Q: Which surface of the target, a DUF1902 domain-containing protein from Comamonas, does this nanobody design cover?

The target: MFNGYRVGWPLWKTVARTGAPIRFRVLVHFDEESKTLWADSPDIDGLVVSGNNMDELRAAALSSANDLLDLELNTHKIHAQPDLGIDNNCVHA

The starting nanobody: QVQLQESGGGLVQPGGSLRLSCAASGSVSGLKMMGWYRQPPGKQREWVATIDSLEVITYADSVKGRFAISRDNAKNTVYLQMNDLKPEDTAVYYCNAVVGRRRSWGQGTQVTVSS

Backbone model:
Amino acid sequence: MFNGYRVGWPLWKTVARTGAPIRFRVLVHFDEESKTLWADSPDIDGLVVSGNNMDELRAAALSSANDLLDLELNTHKIHAQPDLGIDNNCVHA
Amino acid sequence: QVQLQESGGGLVQPGGSLRLSCAASGSVSGLKMMGWYRQPPGKQREWVATIDSLEVITYADSVKGRFAISRDNAKNTVYLQMNDLKPEDTAVYYCNAVVGRRRSWGQGTQVTVSS
Repeated sequence: MFNGYRVGWPLWKTVARTGAPIRFRVLVHFDEESKTLWADSPDIDGLVVSGNNMDELRAAALSSANDLLDLELNTHKIHAQPDLGIDNNCVHA
Repeated sequence: QVQLQESGGGLVQPGGSLRLSCAASGSVSGLKMMGWYRQPPGKQREWVATIDSLEVITYADSVKGRFAISRDNAKNTVYLQMNDLKPEDTAVYYCNAVVGRRRSWGQGTQVTVSS
């Protein structure tokens, strides 16, 4: 089933300006040196957030995305929805 | 490579204030975010505050209203003003920066809040 439109798909700005929910990916990274979490987005350039747990990261990502997209699209109607995933690009045993 | 240098730590009585500084140097093109973390004695490092390239600021709940982060973009320097300090704020404070997809850390500066 279709799970909603995503930032970066064709005409996503038009969809976002209607106030319809628009999804974006959030990639969560674990920093082994510090044992801390952070996240960025392949869909929203400039989105980088920090937090002490996944709930804080989700909330920060949502808030940052709404602010960044409201500014970029000159509107107050953005309804962004974060899709959290873990960056697993490393080789595994 | 980005290099980070913290300064401003020290010993202070409860209720006192300190201001930490962190200067970023080296390959700072594409600097997206700077922030502060801390590691209390015997505990894991925890996030304190972040400021991004659009000057959007976030704080951990434990420091809201007492700490203020700010940034001087011309100098690639971030500051943490810490007011109304409490013994539980005792920690090594680390500066952090994200350039591209890489995180860098400073060496840390000790803050001790004690009678």

A: The site spans a set of strands, their loops and an adjoining helix, mixing acidic and hydrophobic side chains. The starting nanobody has no reliable placement there. All structures and binding effects here are computed, not measured. Numbering is sequential along each chain, with no antibody scheme.

Q: Summarise the binding consequence of L54K in CDR2 with V98P and R103Q in CDR3.

A: Predicted binding is about unaltered. Neither design docks convincingly, so contacts explain nothing. The starting design remains the incumbent, the best so far.

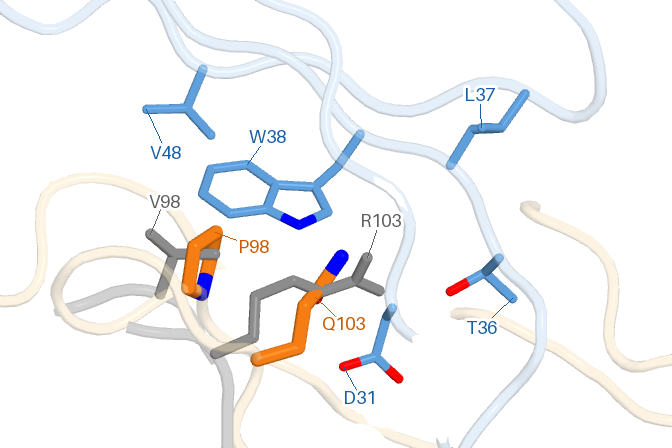
R103Q and V98P near target Asp31, Trp38 and Val48, with old side chains gray, new ones orange and target residues blue. Dashes in these pictures mark polar contacts in a single prediction; some don't hold up in repeat predictions, and the text doesn't count them.

Q: Is K32D, in CDR1, a poorer binder than the incumbent?

A: Yes, it is predicted to be poorer. Reversing the charge might disfavor an acidic surface, but both placements are too uncertain to tell.

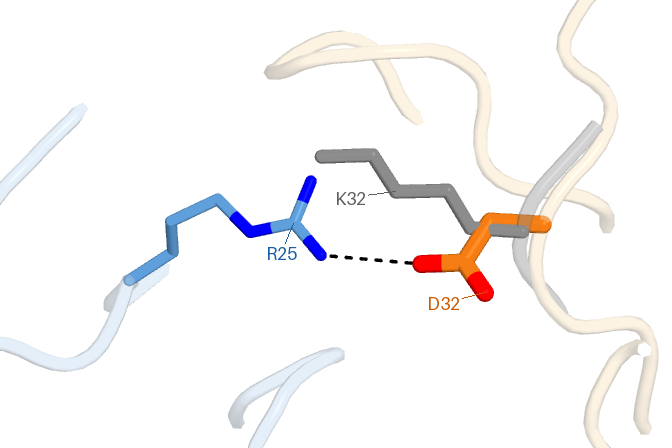
K32D near target Arg25, with the old binder laid onto the new pose.

Q: I only have budget for variants that improve binding. Does K32R with S53R, in CDR2, and V98L qualify?

A: It qualifies; predicted binding goes up, and this becomes the incumbent. A defined interface appears. The binder's Arg32 forms a salt bridge with target Asp40 and rests against Val48, while its Leu98 meets target Trp38. Arg53 finds no lasting partner. Charge pairing and hydrophobic contact both suit this patch, but no single mutation can take the credit.

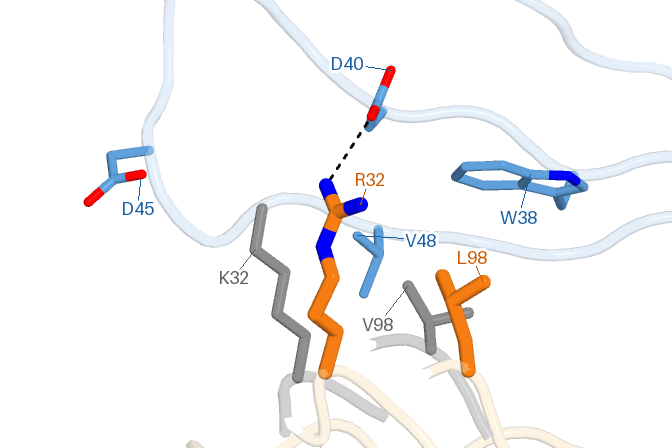
K32R and V98L with target Trp38, Asp40, Asp45 and Val48.

Q: What does R32Q do to binding?

A: Predicted binding is reduced. Arginine's contacts with target Asp40 and Val48 give way to an uncertain placement. Glutamine is polar but neutral, so it cannot form the salt bridge.

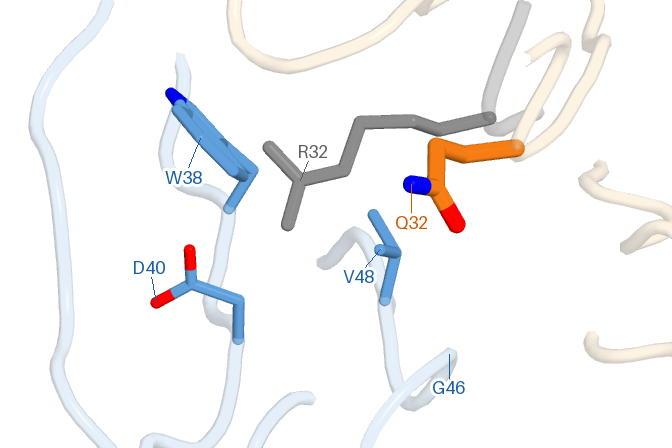
R32Q beside target Trp38, Asp40 and Val48.

Q: Is R32M poorer than the incumbent?

A: Yes, a poorer binder in the prediction, with no dependable pose. Methionine could mimic arginine's greasy stem against target Val48 but offers Asp40 no charge, suggesting that the stem alone is insufficient.

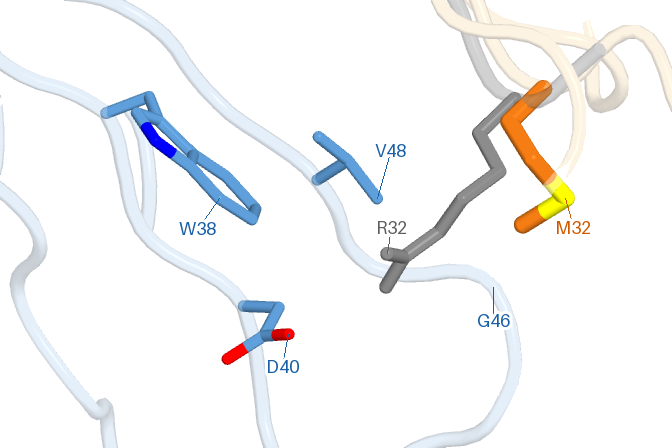
R32M beside target Trp38, Asp40 and Val48.

Q: Does R101V, in CDR3, qualify as an improvement?

A: It doesn't; computed binding goes down. The binder's Arg101 hydrogen-bonds to target His29. Valine is short and has no side-chain donor, which may be why the docking becomes uncertain.

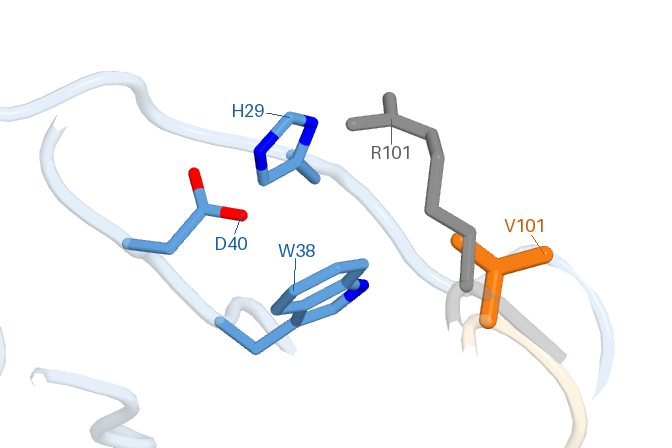
R101V near target His29, Trp38 and Asp40.

Q: Summarise the consequence of R103F.

A: Predicted binding is greatly enhanced, making this the incumbent. Arginine lay against target Asp31 and Trp38. Phenylalanine keeps both and adds Thr36, while the binder's Arg101 now also leans on Trp38. A flat, nonpolar ring probably covers this strand surface better than a flexible, charged chain.

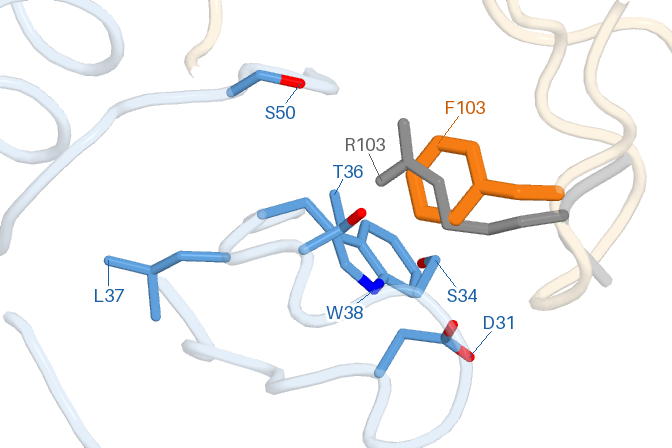
R103F against target Asp31, Thr36 and Trp38.

Q: Is the CDR3 combination L98S, R101F and F103Y a poorer binder?

A: Yes, far poorer by prediction, and no credible pose remains. In the incumbent, all of these positions touch target Trp38, and Arg101 also bonds to His29 and pairs with Asp87. The variant removes hydrophobic bulk and a charge while adding a hydroxyl to the ring, so the blame cannot be apportioned.

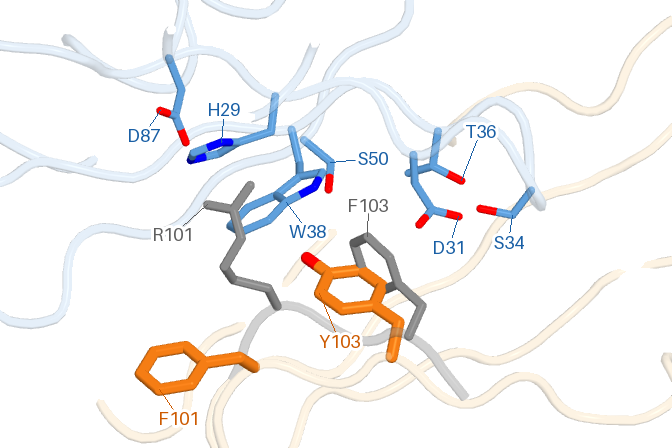
R101F and F103Y near target His29, Trp38 and Asp87, with the variant laid onto the earlier design's pose.

Q: Does V56I, in CDR2, earn a place in the budget?

A: It doesn't; predicted binding is flat, so valine stays. Both side chains sit against Ser64, Asp67 and Leu68 on the target's helix. The extra carbon finds no new partner.

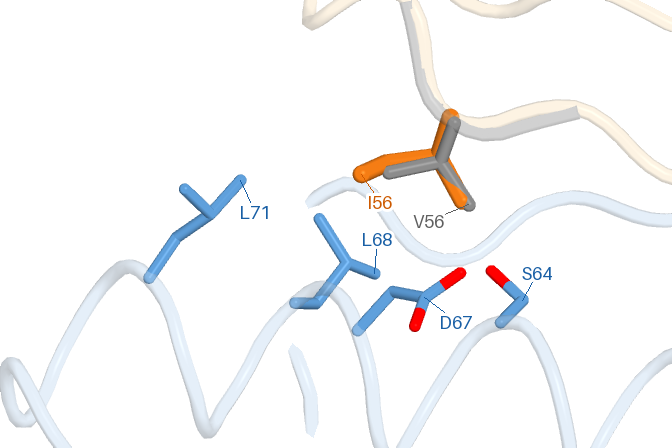
V56I against target Ser64, Asp67 and Leu68.

Q: What is the consequence of F103S?

A: Reduced binding is predicted. Serine only grazes target Asp31 and loses Thr36 and Trp38. The binder's Thr50 gains a hydrogen bond to target Ser50, which apparently cannot make up for the missing ring.

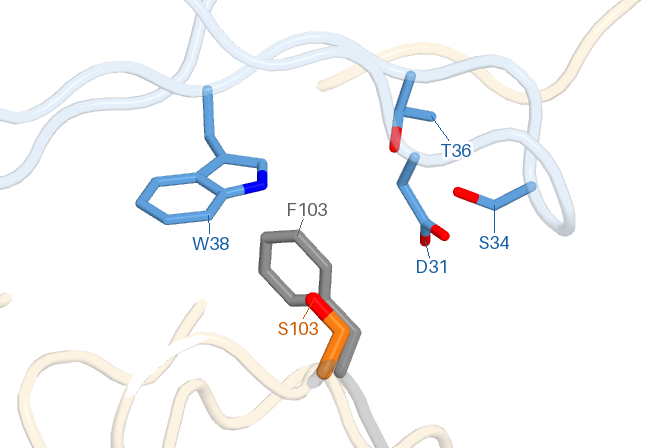
F103S near target Asp31, Thr36 and Trp38.

Q: Is F103Y by itself poorer than the incumbent?

A: Yes, predicted binding is far poorer. Tyrosine retains target Asp31 and Trp38 and hydrogen-bonds to Ser50, but loses Thr36. Accommodating the hydroxyl may shift the ring, though the contacts hardly explain so large a drop. An added hydrogen bond does not guarantee a gain.

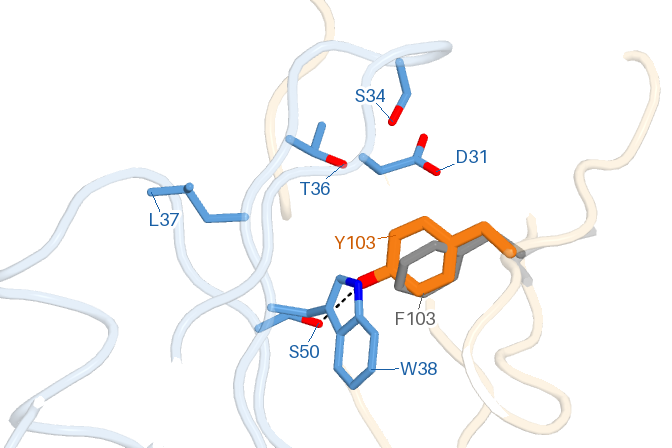
F103Y with target Asp31, Thr36, Trp38 and Ser50.

Q: Does R32G qualify?

A: It doesn't; modelled binding falls steeply, and the placement becomes unreliable. Glycine leaves no side chain to reach target Asp40 or Val48, and may also loosen CDR1.

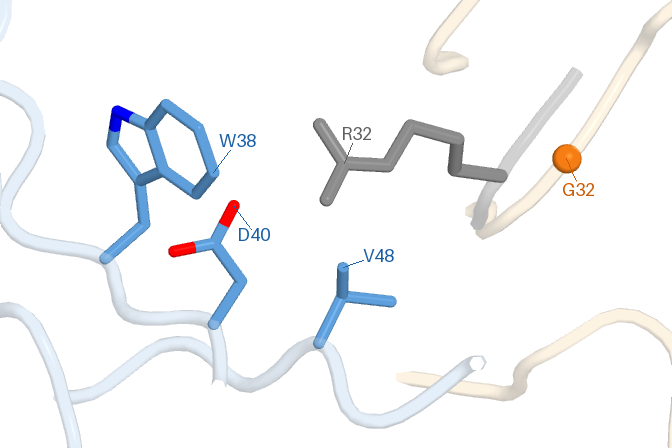
R32G near target Trp38, Asp40 and Val48, with the variant laid onto the earlier design's pose.

Q: Summarise the effect of T50Y, in CDR2.

A: Predicted binding is greatly reduced. The binder's threonine only brushes target Ser50, and with tyrosine no trustworthy pose emerges. A light contact need not mean spare room: the ring may be too large here.

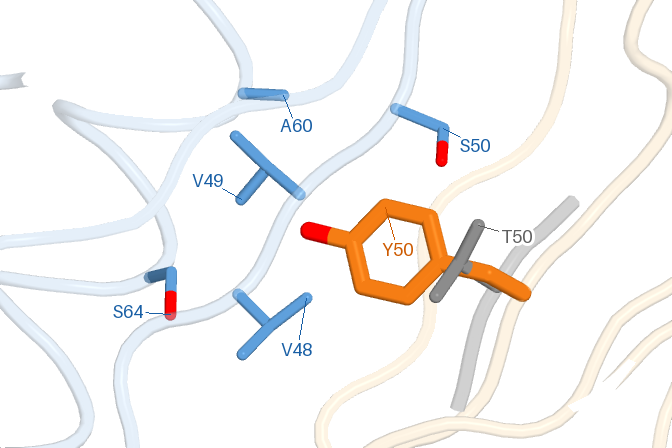
T50Y near target Val48, Ser50 and Ser64.

Q: Is R32E with L98N and F103W a poorer binder?

A: Yes, far poorer in the model, with no settled docking. Glutamate puts a negative charge where arginine paired with target Asp40, asparagine makes a Trp38 contact polar, and tryptophan enlarges the ring that lay over Thr36. Any of these could contribute.

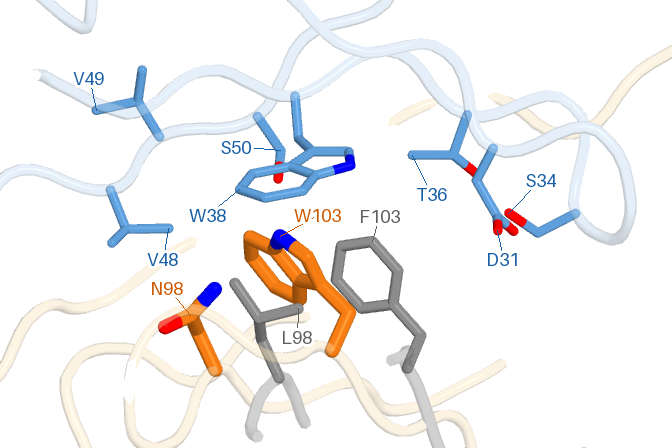
F103W and L98N near target Thr36, Trp38 and Val48.

Q: Does L98P make the budget?

A: It doesn't; predicted binding drops sharply. Proline touches target Val48 instead of Trp38, and the binder's Arg101 loses Trp38 too. Its Arg53 gains a salt bridge to target Asp45, without rescuing the variant. Proline's constrained backbone plausibly reshapes CDR3 and uncovers the tryptophan.

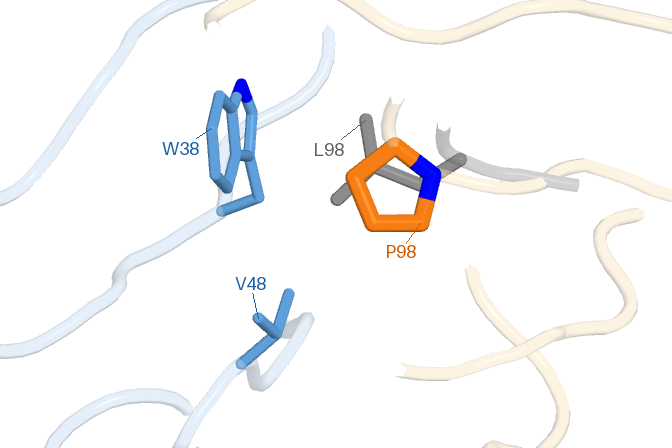
L98P with target Trp38 and Val48.

Q: What does D52I, in CDR2, do?

A: It enhances predicted binding and becomes the incumbent. Aspartate only skimmed target Gly46, Val48, Ser64 and Leu68, whereas isoleucine settles against Val48. Nearby, the binder's Glu55 gains contact with target Leu71, while its Leu54 leaves Leu68. This largely nonpolar patch probably suits a hydrocarbon better than a charge that must shed water.

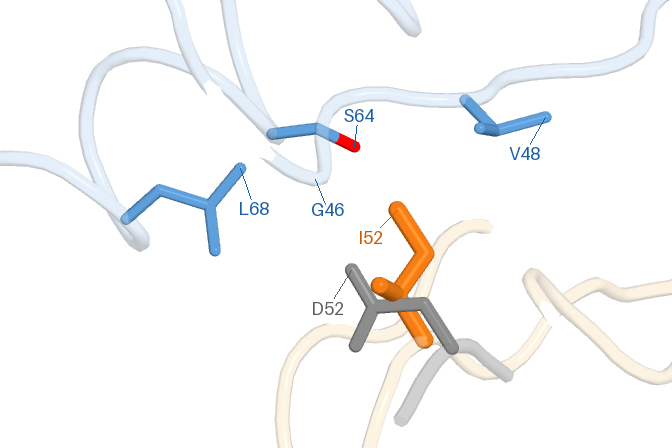
D52I among target Gly46, Val48, Ser64 and Leu68.

Q: Is T58N, also in CDR2, poorer than the incumbent?

A: No, it is predicted to be about equivalent, so threonine stays. Asparagine keeps the contact with target Ala60 and adds a hydrogen bond to Ser64. Elsewhere, binder Arg45 bonds to the backbone of target Ser34, Leu98 reaches Val48, and Trp105 reaches Thr36. These additions bring no clear gain, and the contacts do not show why.

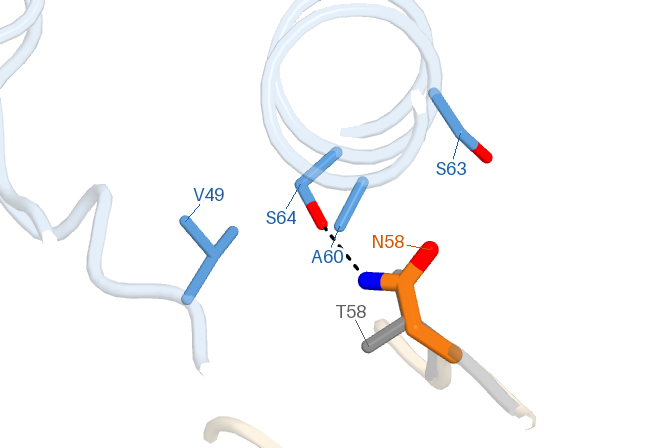
T58N beside target Ala60, Ser63 and Ser64.

Q: Does R32F qualify?

A: It doesn't; computed binding goes far down. Phenylalanine lies against target Gly46, giving up Asp40 and Val48. The binder's Arg101 takes over the Asp40 salt bridge but leaves Trp38, and its Phe103 loses Thr36. Binder Leu98 gains Val48, while binder Asp61 comes close to the like-charged target Glu56. Losing Arg32 seems to disturb contacts well beyond its own.

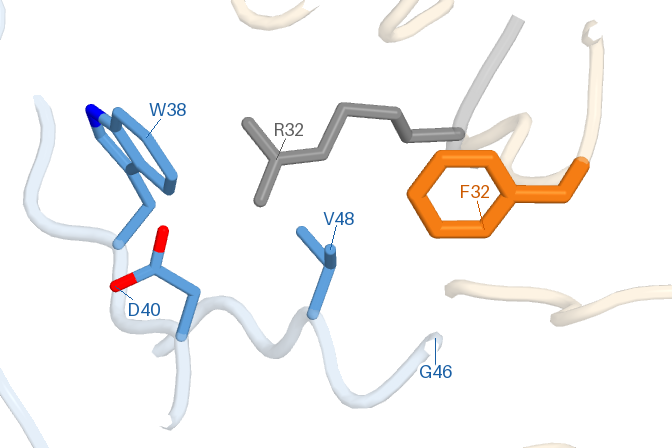
R32F near target Asp40, Gly46 and Val48.

Q: Summarise the consequence of L54V and V56I with V99R, in CDR3.

A: Predicted binding is essentially unaltered, and the incumbent stands. Binder positions 54 and 99 have no persistent target contact before or after, and Ile56 meets the same Ser64, Asp67 and Leu68 as valine.

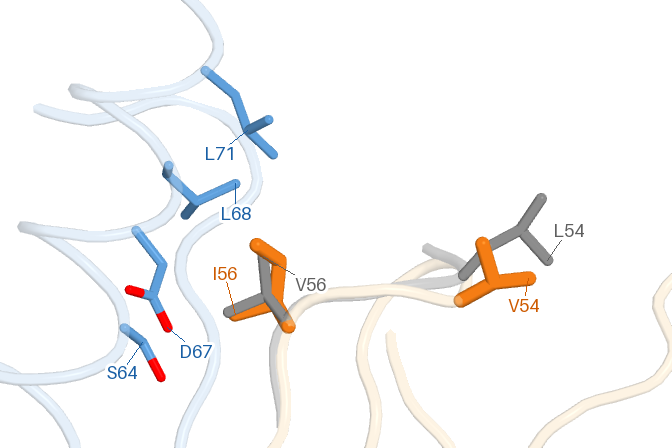
V56I and L54V near target Ser64, Asp67, Leu68 and Leu71.

Q: Which design is best overall?

A: The one carrying K32R, D52I, S53R, V98L and R103F. It has a confidently modelled interface and is predicted to bind far better than the start.

Its sequence: QVQLQESGGGLVQPGGSLRLSCAASGSVSGLRMMGWYRQPPGKQREWVATIIRLEVITYADSVKGRFAISRDNAKNTVYLQMNDLKPEDTAVYYCNALVGRRFSWGQGTQVTVSS

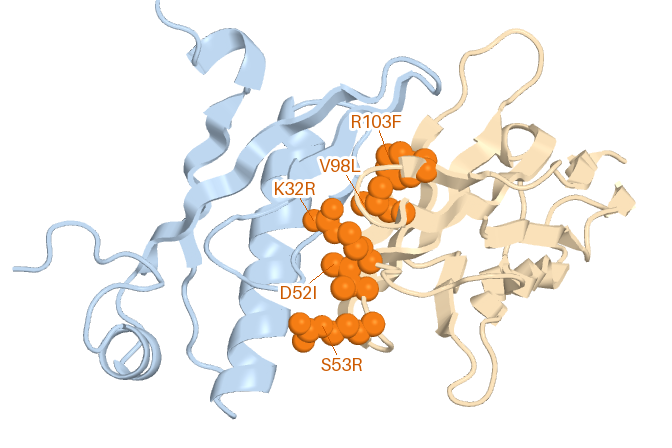
The final complex, with the target pale blue, the binder pale orange and side chains that differ from the start as orange spheres.

Q: What does this target want from a binder?

A: The predictions favor arginine at binder position 32, long enough to lie along target Val48 and charged to pair with Asp40. They also favor covering target Trp38 with CDR3: a hydrophobic leucine at 98, an arginine at 101 that also bonds to His29, and phenylalanine at 103 spanning Asp31 and Thr36. Isoleucine at 52 joins binder Met33 against target Val48.

Along the target's helix, valine or isoleucine serves at binder position 56 and threonine or asparagine at 58, while Arg53 and Glu55 touch Leu68 and Leu71. The nanobody's framework contributes too: Tyr37 meets target Thr36 and Ser50, Trp47 lies over Ser50, Gly51 and Glu56 with a backbone hydrogen bond to Asn52, and Trp105 touches Ser34.

The predictions disfavor neutral or acidic replacements at 32, tyrosine at 50, aspartate at 52, proline at 98, valine at 101, and serine or tyrosine at 103. A new hydrogen bond or salt bridge is a poor trade when it comes with lost coverage of the target's Thr36 or Trp38.